# Fitting a minibinder to a DUF2867 protein

A tryptophan stands out in the largely hydrophobic, helical site studied here, on a DUF2867 domain-containing protein from an unclassified Dysgonomonas. Every structure and outcome below comes from computation, and none has been measured in a laboratory.

Target sequence: MKVSRTSIVSDDLIFKYLPSSYKESFYCEVPHSDNLTADDLQVDFWTDLPKWIGLLFRLRNWLVKPFGLKHSESEVDVKAKLVECIRSGESFDMMSIPDKSEDETIFCLTDSHLTMYFSIRIIENEDNFSTIKYSTVVQFHNKLGFLYFYTILPFHYIIILYKIKRQMKKLF

Starting binder, 66 residues: MSKEKELFEFLVEILEEFAEDTDDPELVKMLAKIFTSILKSFNSKTSRYFNKKAEKIMKEYIKRKK

A model of the two together, with the target as the first chain:
Amino acid sequence: MKVSRTSIVSDDLIFKYLPSSYKESFYCEVPHSDNLTADDLQVDFWTDLPKWIGLLFRLRNWLVKPFGLKHSESEVDVKAKLVECIRSGESFDMMSIPDKSEDETIFCLTDSHLTMYFSIRIIENEDNFSTIKYSTVVQFHNKLGFLYFYTILPFHYIIILYKIKRQMKKLF
Amino acid sequence: MSKEKELFEFLVEILEEFAEDTDDPELVKMLAKIFTSILKSFNSKTSRYFNKKAEKIMKEYIKRKK
């Protein structure tokens, strides 16, 4: 299975958060699954954390320390809060689910520096295949948010592509 | 142990763990380039040494995935 770049289009629920300073979208084609929803994919995407991701978060915290940005807390706490957020629709600290549609769920992380929207959309196609579309939109609230995001952007890019491929192999 | 040496060893550990866990050699190359860039801000000799270690990790990755 191949991950390719695409654009956020007006059919996408996440489109309503445009225009933005940063946007990206990827898609992959997978066998259709009646059992998986966009919510399920969001839960898996954020809770399936291999050991090296924890090491990367430690590195990120080290790198952003000179910027005076807040460090994230335990990954275990984030995982539990994320599952509850998605299942109940309740906001927890920086996390929320601001919108959903029949085929798309939007996850949101926000603080005083930036807001990131991350969507997963399942588009059913012909011949028993689906397109899974992963989109990111970032809105910066100040210069620190901008500097922070572009400092960690190469890591974000690697993590997103890795997680998409991992999710495809695990669930499809 | 100096901060630079601690950082070097930490970056090697992350790259090795990532290489073990992924099946995409291009992502391993991208991460190695980022780590080389981080080390270059401290010492260009250290970044070149890291690059040689990253190449060795990539050769082992290719052998295992072949």

That tryptophan is the target's W52. The binder's first two helices cover it and its neighbors, including target L55, L59, F155, I158 and Y162. Substitutions are always in the binder, and each candidate is compared with the parent sequence, the best design so far.

## 1. K3P/D21E

What happens with a proline early in helix 1 and a longer acid at its end?

Result: The pair is predicted to weaken binding. In the parent, K3 has no lasting target contact, while D21 hydrogen-bonds to target W52 and Y162 and forms a salt bridge with R166. The candidate cannot be placed reliably, so contacts do not reveal the cause.

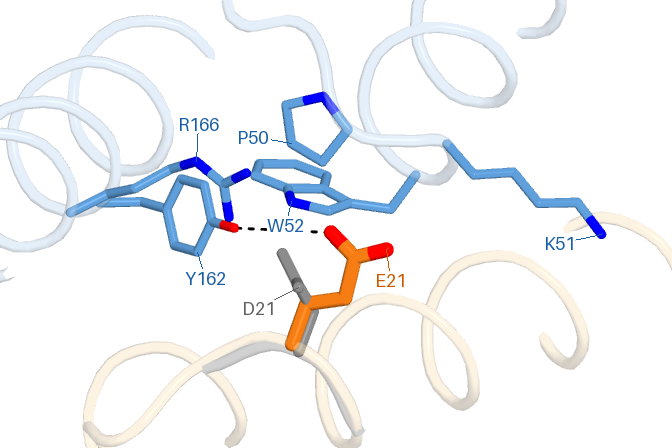
D21E near target W52, Y162 and R166, with the old side chain gray, the new one orange and target residues blue. These views use one predicted model apiece and draw its polar contacts as dashes; the text counts only contacts that most of the models share.

## 2. L11I/E13I/D21V/F35Y

How do three beta-branched residues and a tyrosine fare?

Result: The candidate ranks far lower, and its position on the target is uncertain. Valine cannot make D21's side-chain polar bonds, and tyrosine adds a hydroxyl where F35 meets target L56, L59 and F155. Either could be costly, as could reshaping L11 and E13, which touch target L59 and L55 respectively.

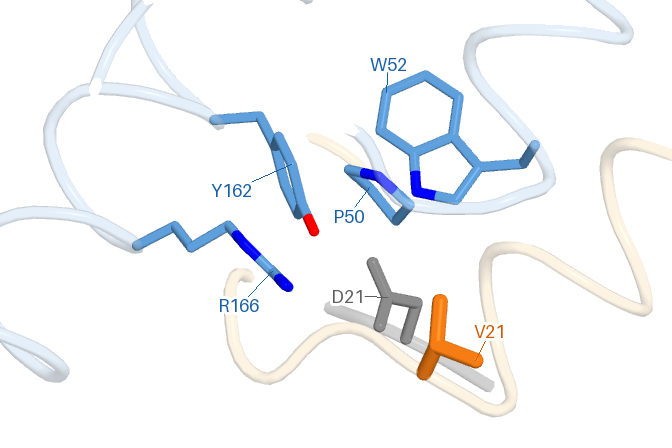
D21V, overlaid on the parent's pose, near target W52, Y162 and R166.

## 3. L27F/L31I/F35M

What follows from exchanging hydrophobic residues along helix 2?

Result: The modelled interface deteriorates. In the parent, L27 rests against target L161 and Y162, L31 against F155 and I158, and F35 against L56, L59 and F155. No dependable pose emerges, but the outcome suggests that shape matters here as well as hydrophobicity.

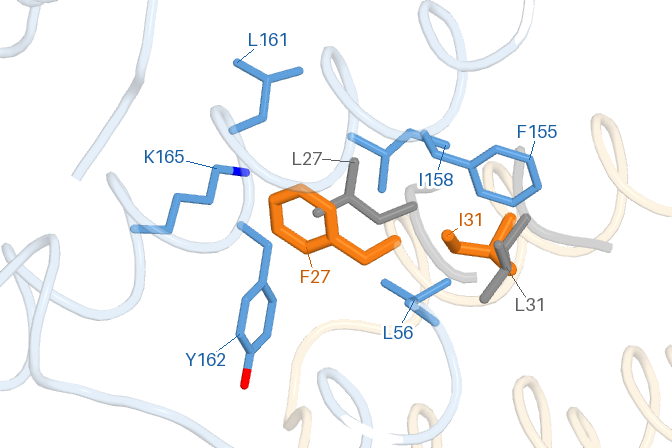
L27F/L31I near target F155, I158, L161 and Y162.

## 4. L11P/E17V/F18H/I34T

What is the effect of proline, valine, histidine and threonine at these positions?

Result: The set is predicted to be severely damaging, leaving no trustworthy placement. Proline probably disrupts helix 1. Histidine and threonine add polarity where F18 and I34 cover a hydrophobic patch around target I158, and valine replaces E17 beside target W52. Their separate effects are unknown.

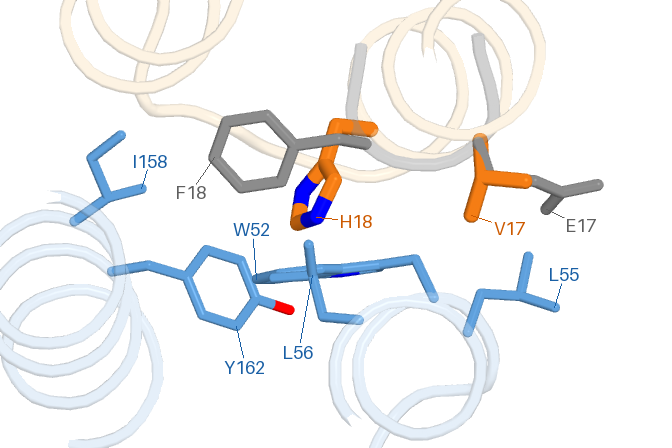
F18H and E17V, overlaid on the parent's pose, near target W52, I158 and Y162.

## 5. E6I/F10Q/F18L

What happens when helix 1 trades two phenylalanines and a glutamate for other side chains?

Result: The modelled interface improves, and this becomes the parent sequence. I6 reaches target W62, which E6 did not, and binder K3 joins it. Q10 keeps F10's contact with target L59 but gives up L55 and R58. L18 keeps target W52 and Y162 but leaves I158.

Binder L7 gains target L59 and L31 gains W52, while binder L11 and F35 lose L59 and L56 respectively. Smaller side chains may let the helices settle differently, though no single substitution can be credited.

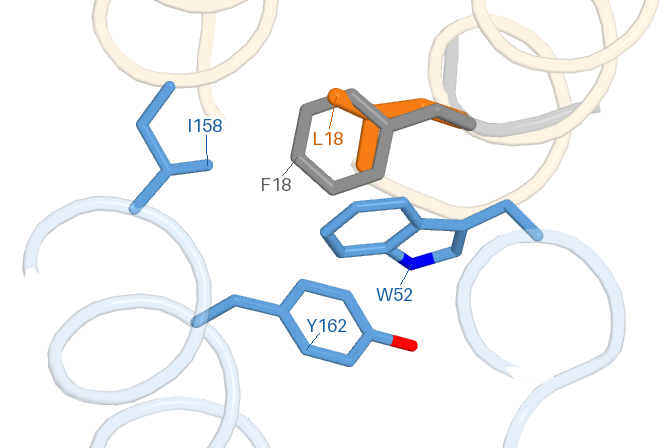
F18L near target W52, I158 and Y162.

## 6. F8Y/D21E/I34A/I38L

How does a longer acid fare alongside a tyrosine and two changes in helix 2?

Result: These substitutions are predicted to strengthen binding and are carried forward. E21 gives up the salt bridge to target R166 but hydrogen-bonds to the backbone of K51 and W52, while still bonding to Y162. Its extra reach plausibly lets it cap the start of that target helix. D21E also appeared in candidate 1, so context evidently matters.

A34 keeps target F155 but loses P154, and neither Y8 nor L38 holds a contact. Binder L11 and F35 recover target L59 and L56.

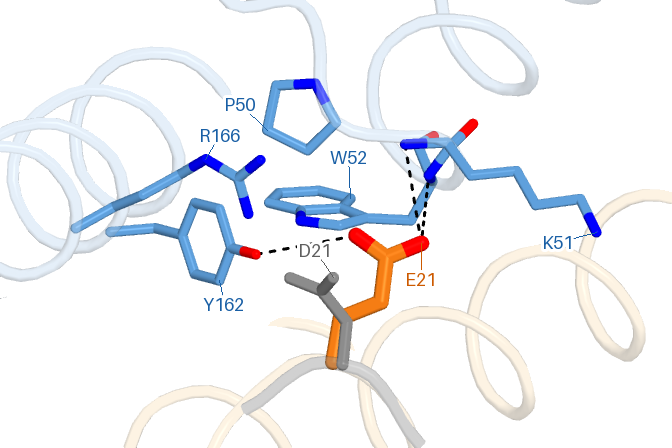
D21E near target K51, W52, Y162 and R166.

## 7. L18I/E21K/L31I

What do a charge reversal and two isoleucines do?

Result: The combination is predicted to be strongly deleterious, with no reliable pose. Lysine cannot accept the hydrogen bonds E21 receives from the target backbone, a likely cost. The isoleucines also alter two leucines that touch target W52, so they may share the blame.

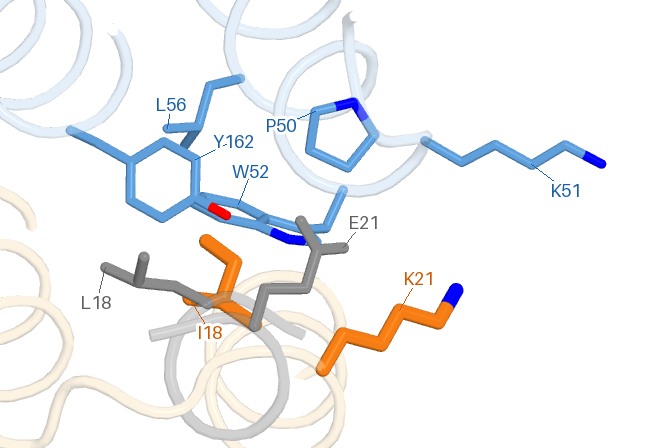
E21K and L18I near target K51, W52 and Y162.

## 8. E17A/A32G

What comes of shortening two side chains?

Result: The change is predicted to be advantageous and gives the new parent sequence. E17 lay against target K51, W52 and L55, whereas A17 touches only W52. Position 32 stays off the interface, and binder E21 loses its side-chain hydrogen bond to target Y162.

The contacts do not explain the gain. Alanine may favor the helix or remove an awkward charge beside the tryptophan.

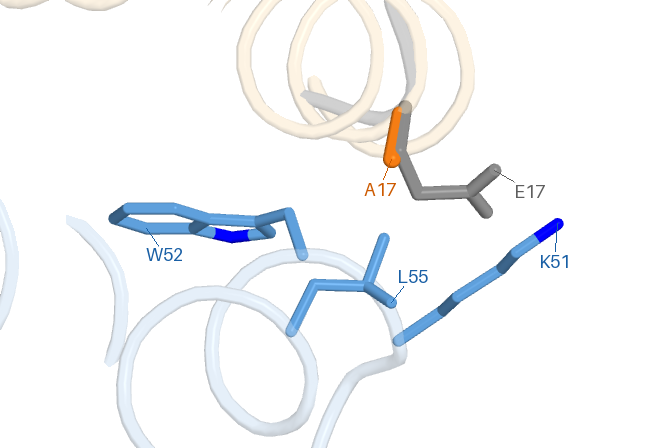
E17A near target K51, W52 and L55.

## 9. L7M/Q10M/K40A/I62K

How do two methionines in helix 1 fare, with two changes farther along?

Result: They are predicted to be neutral, so the parent stays. M7 trades target L59 for W62 and L63, while M10 keeps L59 and adds W62. Binder positions 40 and 62 remain off the interface. This end of the site appears to accept several arrangements.

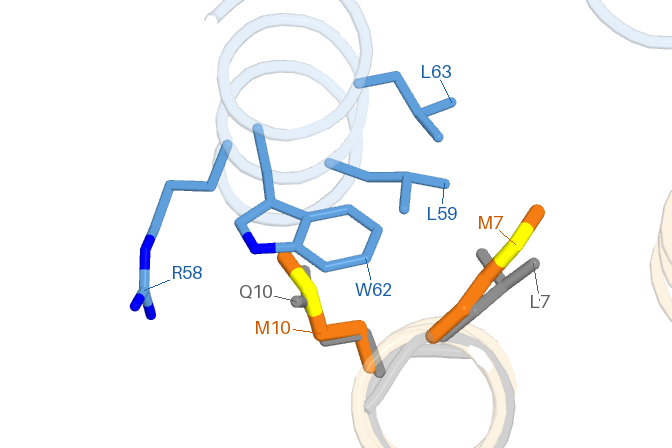
L7M/Q10M near target L59, W62 and L63.

## 10. E13D/L18V/T22W/L31V

What happens with a tryptophan in the loop and three shorter side chains?

Result: The candidate ranks lower. W22 extends T22's contact with target Y162 to W52 and I158, and D13 still touches L55. However, V18 loses target Y162, and V31 loses W52, F155 and I158.

The binder shifts, gaining a hydrogen bond from Q10 to the target L59 backbone but losing contacts at L7 and L27 and the salt bridge from D24 to target K165. Added loop bulk apparently cannot replace the leucines' packing, and may itself drive the shift.

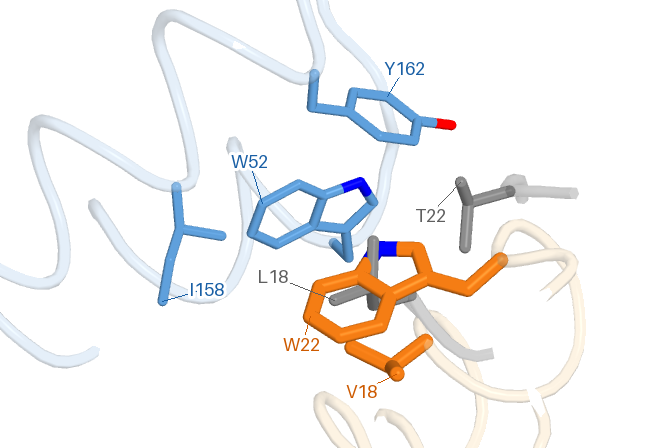
T22W and L18V near target W52, I158 and Y162.

## 11. E9D/L18F/F35L

What follows from swapping leucine and phenylalanine between the helices and shortening an acid?

Result: Binding is predicted to weaken. F18 regains target I158, L35 keeps F155 but loses L56, and position 9 stays out of contact. Binder E13 gains a salt bridge to target R58 and L38 meets F155, while L7 leaves L59. The added contacts evidently do not ensure a better fit.

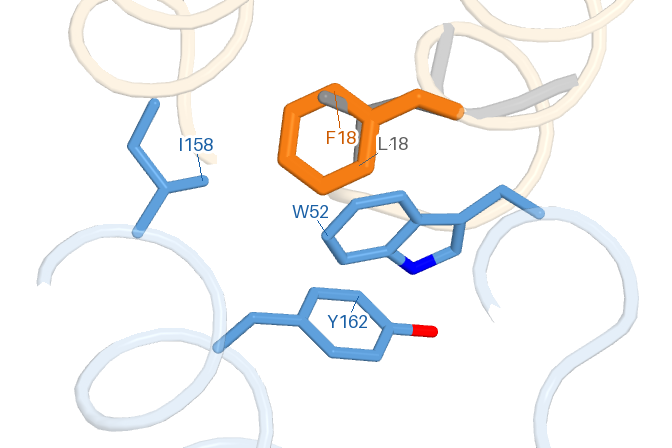
L18F near target W52, I158 and Y162.

## 12. K59E/Y61F

What do a charge reversal and the removal of a hydroxyl do in helix 3?

Result: Both together are predicted to be tolerated, without displacing the parent. Neither binder position engages the target before or after, which probably explains the unchanged rank.

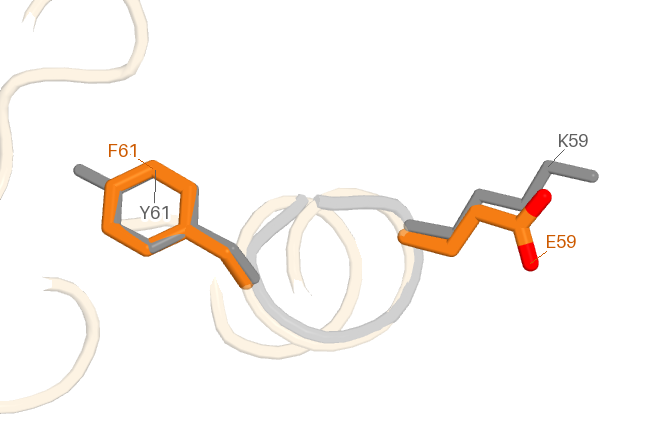
K59E/Y61F, with no target residue close enough to draw.

## 13. Q10M/I14V/S47G/Y49K

How do a methionine and a valine in helix 1 fare with two changes in helix 3?

Result: The candidate ranks about level with the parent, which is retained. M10 again adds target W62. V14 keeps target L55 and L56 but loses W52 and L59, and binder L7 also leaves L59. Positions 47 and 49 remain remote. Gains and losses may offset each other, or each may matter little.

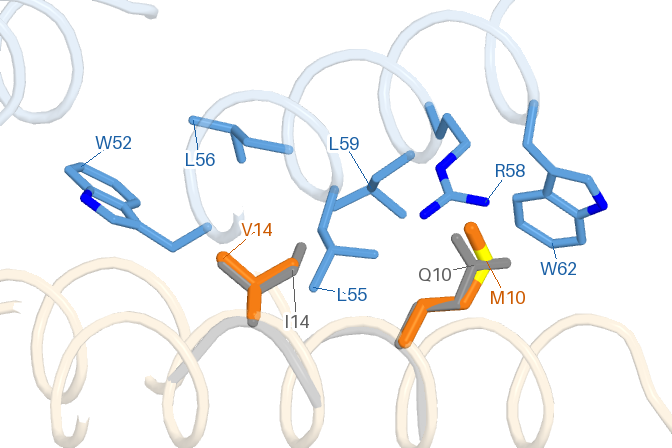
I14V and Q10M near target W52, L55, L56, L59 and W62.

## 14. K3P/L11M/S37A

What is the effect of proline and methionine in helix 1 with alanine in helix 2?

Result: The set is predicted to be deleterious. P3 only grazes target W62, where K3 rested, and M11 loses L11's contact with target L59. Position 37 stays clear, while binder L38 gains target F155. Either helix 1 substitution could account for the decline.

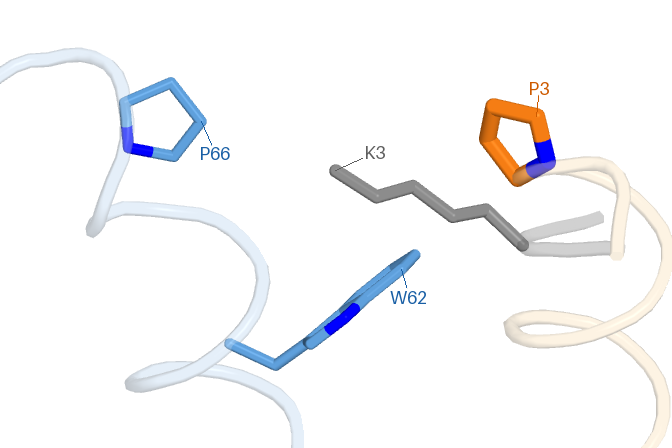
K3P near target W62 and P66.

## 15. K3P/L7M

What happens when that proline accompanies methionine at position 7?

Result: The modelled interface is about as good as before, and the parent stays. P3 again skims target W62, and M7 loses target L59. Both contacts seem dispensable, making L11M the likelier cause in candidate 14, although S37A is not excluded.

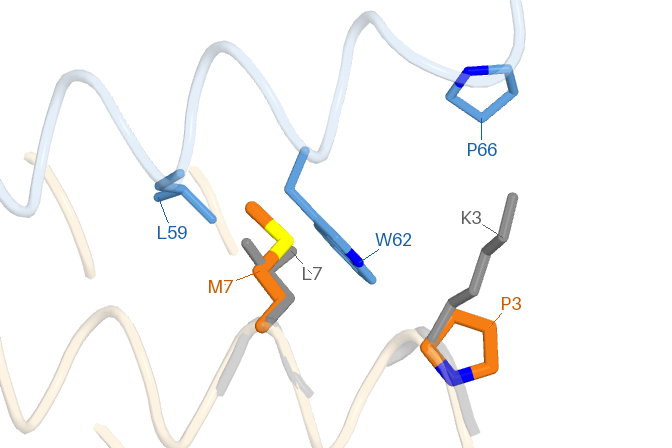
L7M and K3P near target L59, W62 and P66.

## 16. F35L/K40A

How does helix 2 fare with leucine and alanine at these positions?

Result: The pair is predicted to be neutral and is not kept. L35 holds target F155 but loses L56, and A40 makes no contact. Binder E13, L38 and L7 change partners as in candidate 11. That candidate's decline therefore more likely reflects L18F, perhaps through crowding, or E9D.

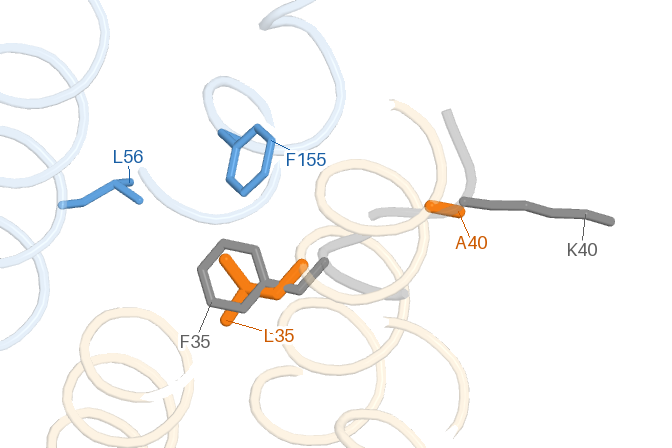
F35L/K40A, with target L56 and F155.

## What this target wants

Candidate 8 is the best design. It ranks far higher than the start, has a confidently predicted interface, and carries E6I/F8Y/F10Q/E17A/F18L/D21E/A32G/I34A/I38L.

Final sequence: MSKEKILYEQLVEILEALAEETDDPELVKMLGKAFTSLLKSFNSKTSRYFNKKAEKIMKEYIKRKK

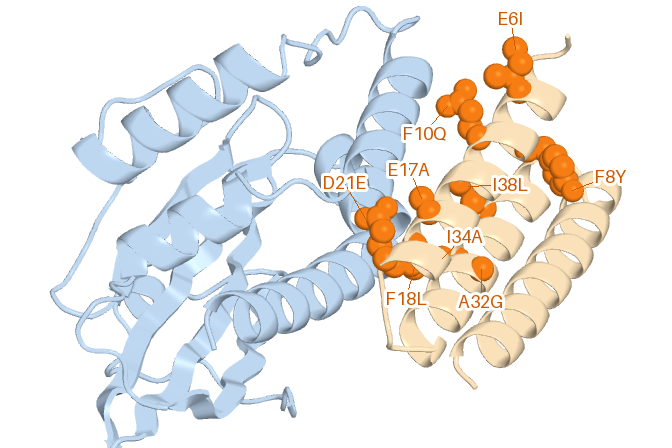
The final complex, with the target pale blue, the binder pale orange and side chains that differ from the start as orange spheres.

The predictions favor closely fitted aliphatic residues around target W52: binder I14, A17, L18 and L31. They also favor glutamate at 21, where it can accept hydrogen bonds from the backbone of target K51 and W52.

Binder L11 covers target L59, and L27, M30, A34 and F35 line the hydrophobic surface that includes target F155, Y157, I158 and L161. The loop acids D23 and D24 pair with target K169 and K165, though neither is ever varied. Binder I6 meets target W62, while positions 3, 7 and 10 and the tested sites in helix 3 appear permissive.

The predictions disfavor sets that put valine or lysine at 21, put beta-branched residues at 18 or 31, or replace L11. Because substitutions always come in groups, these preferences remain inferences.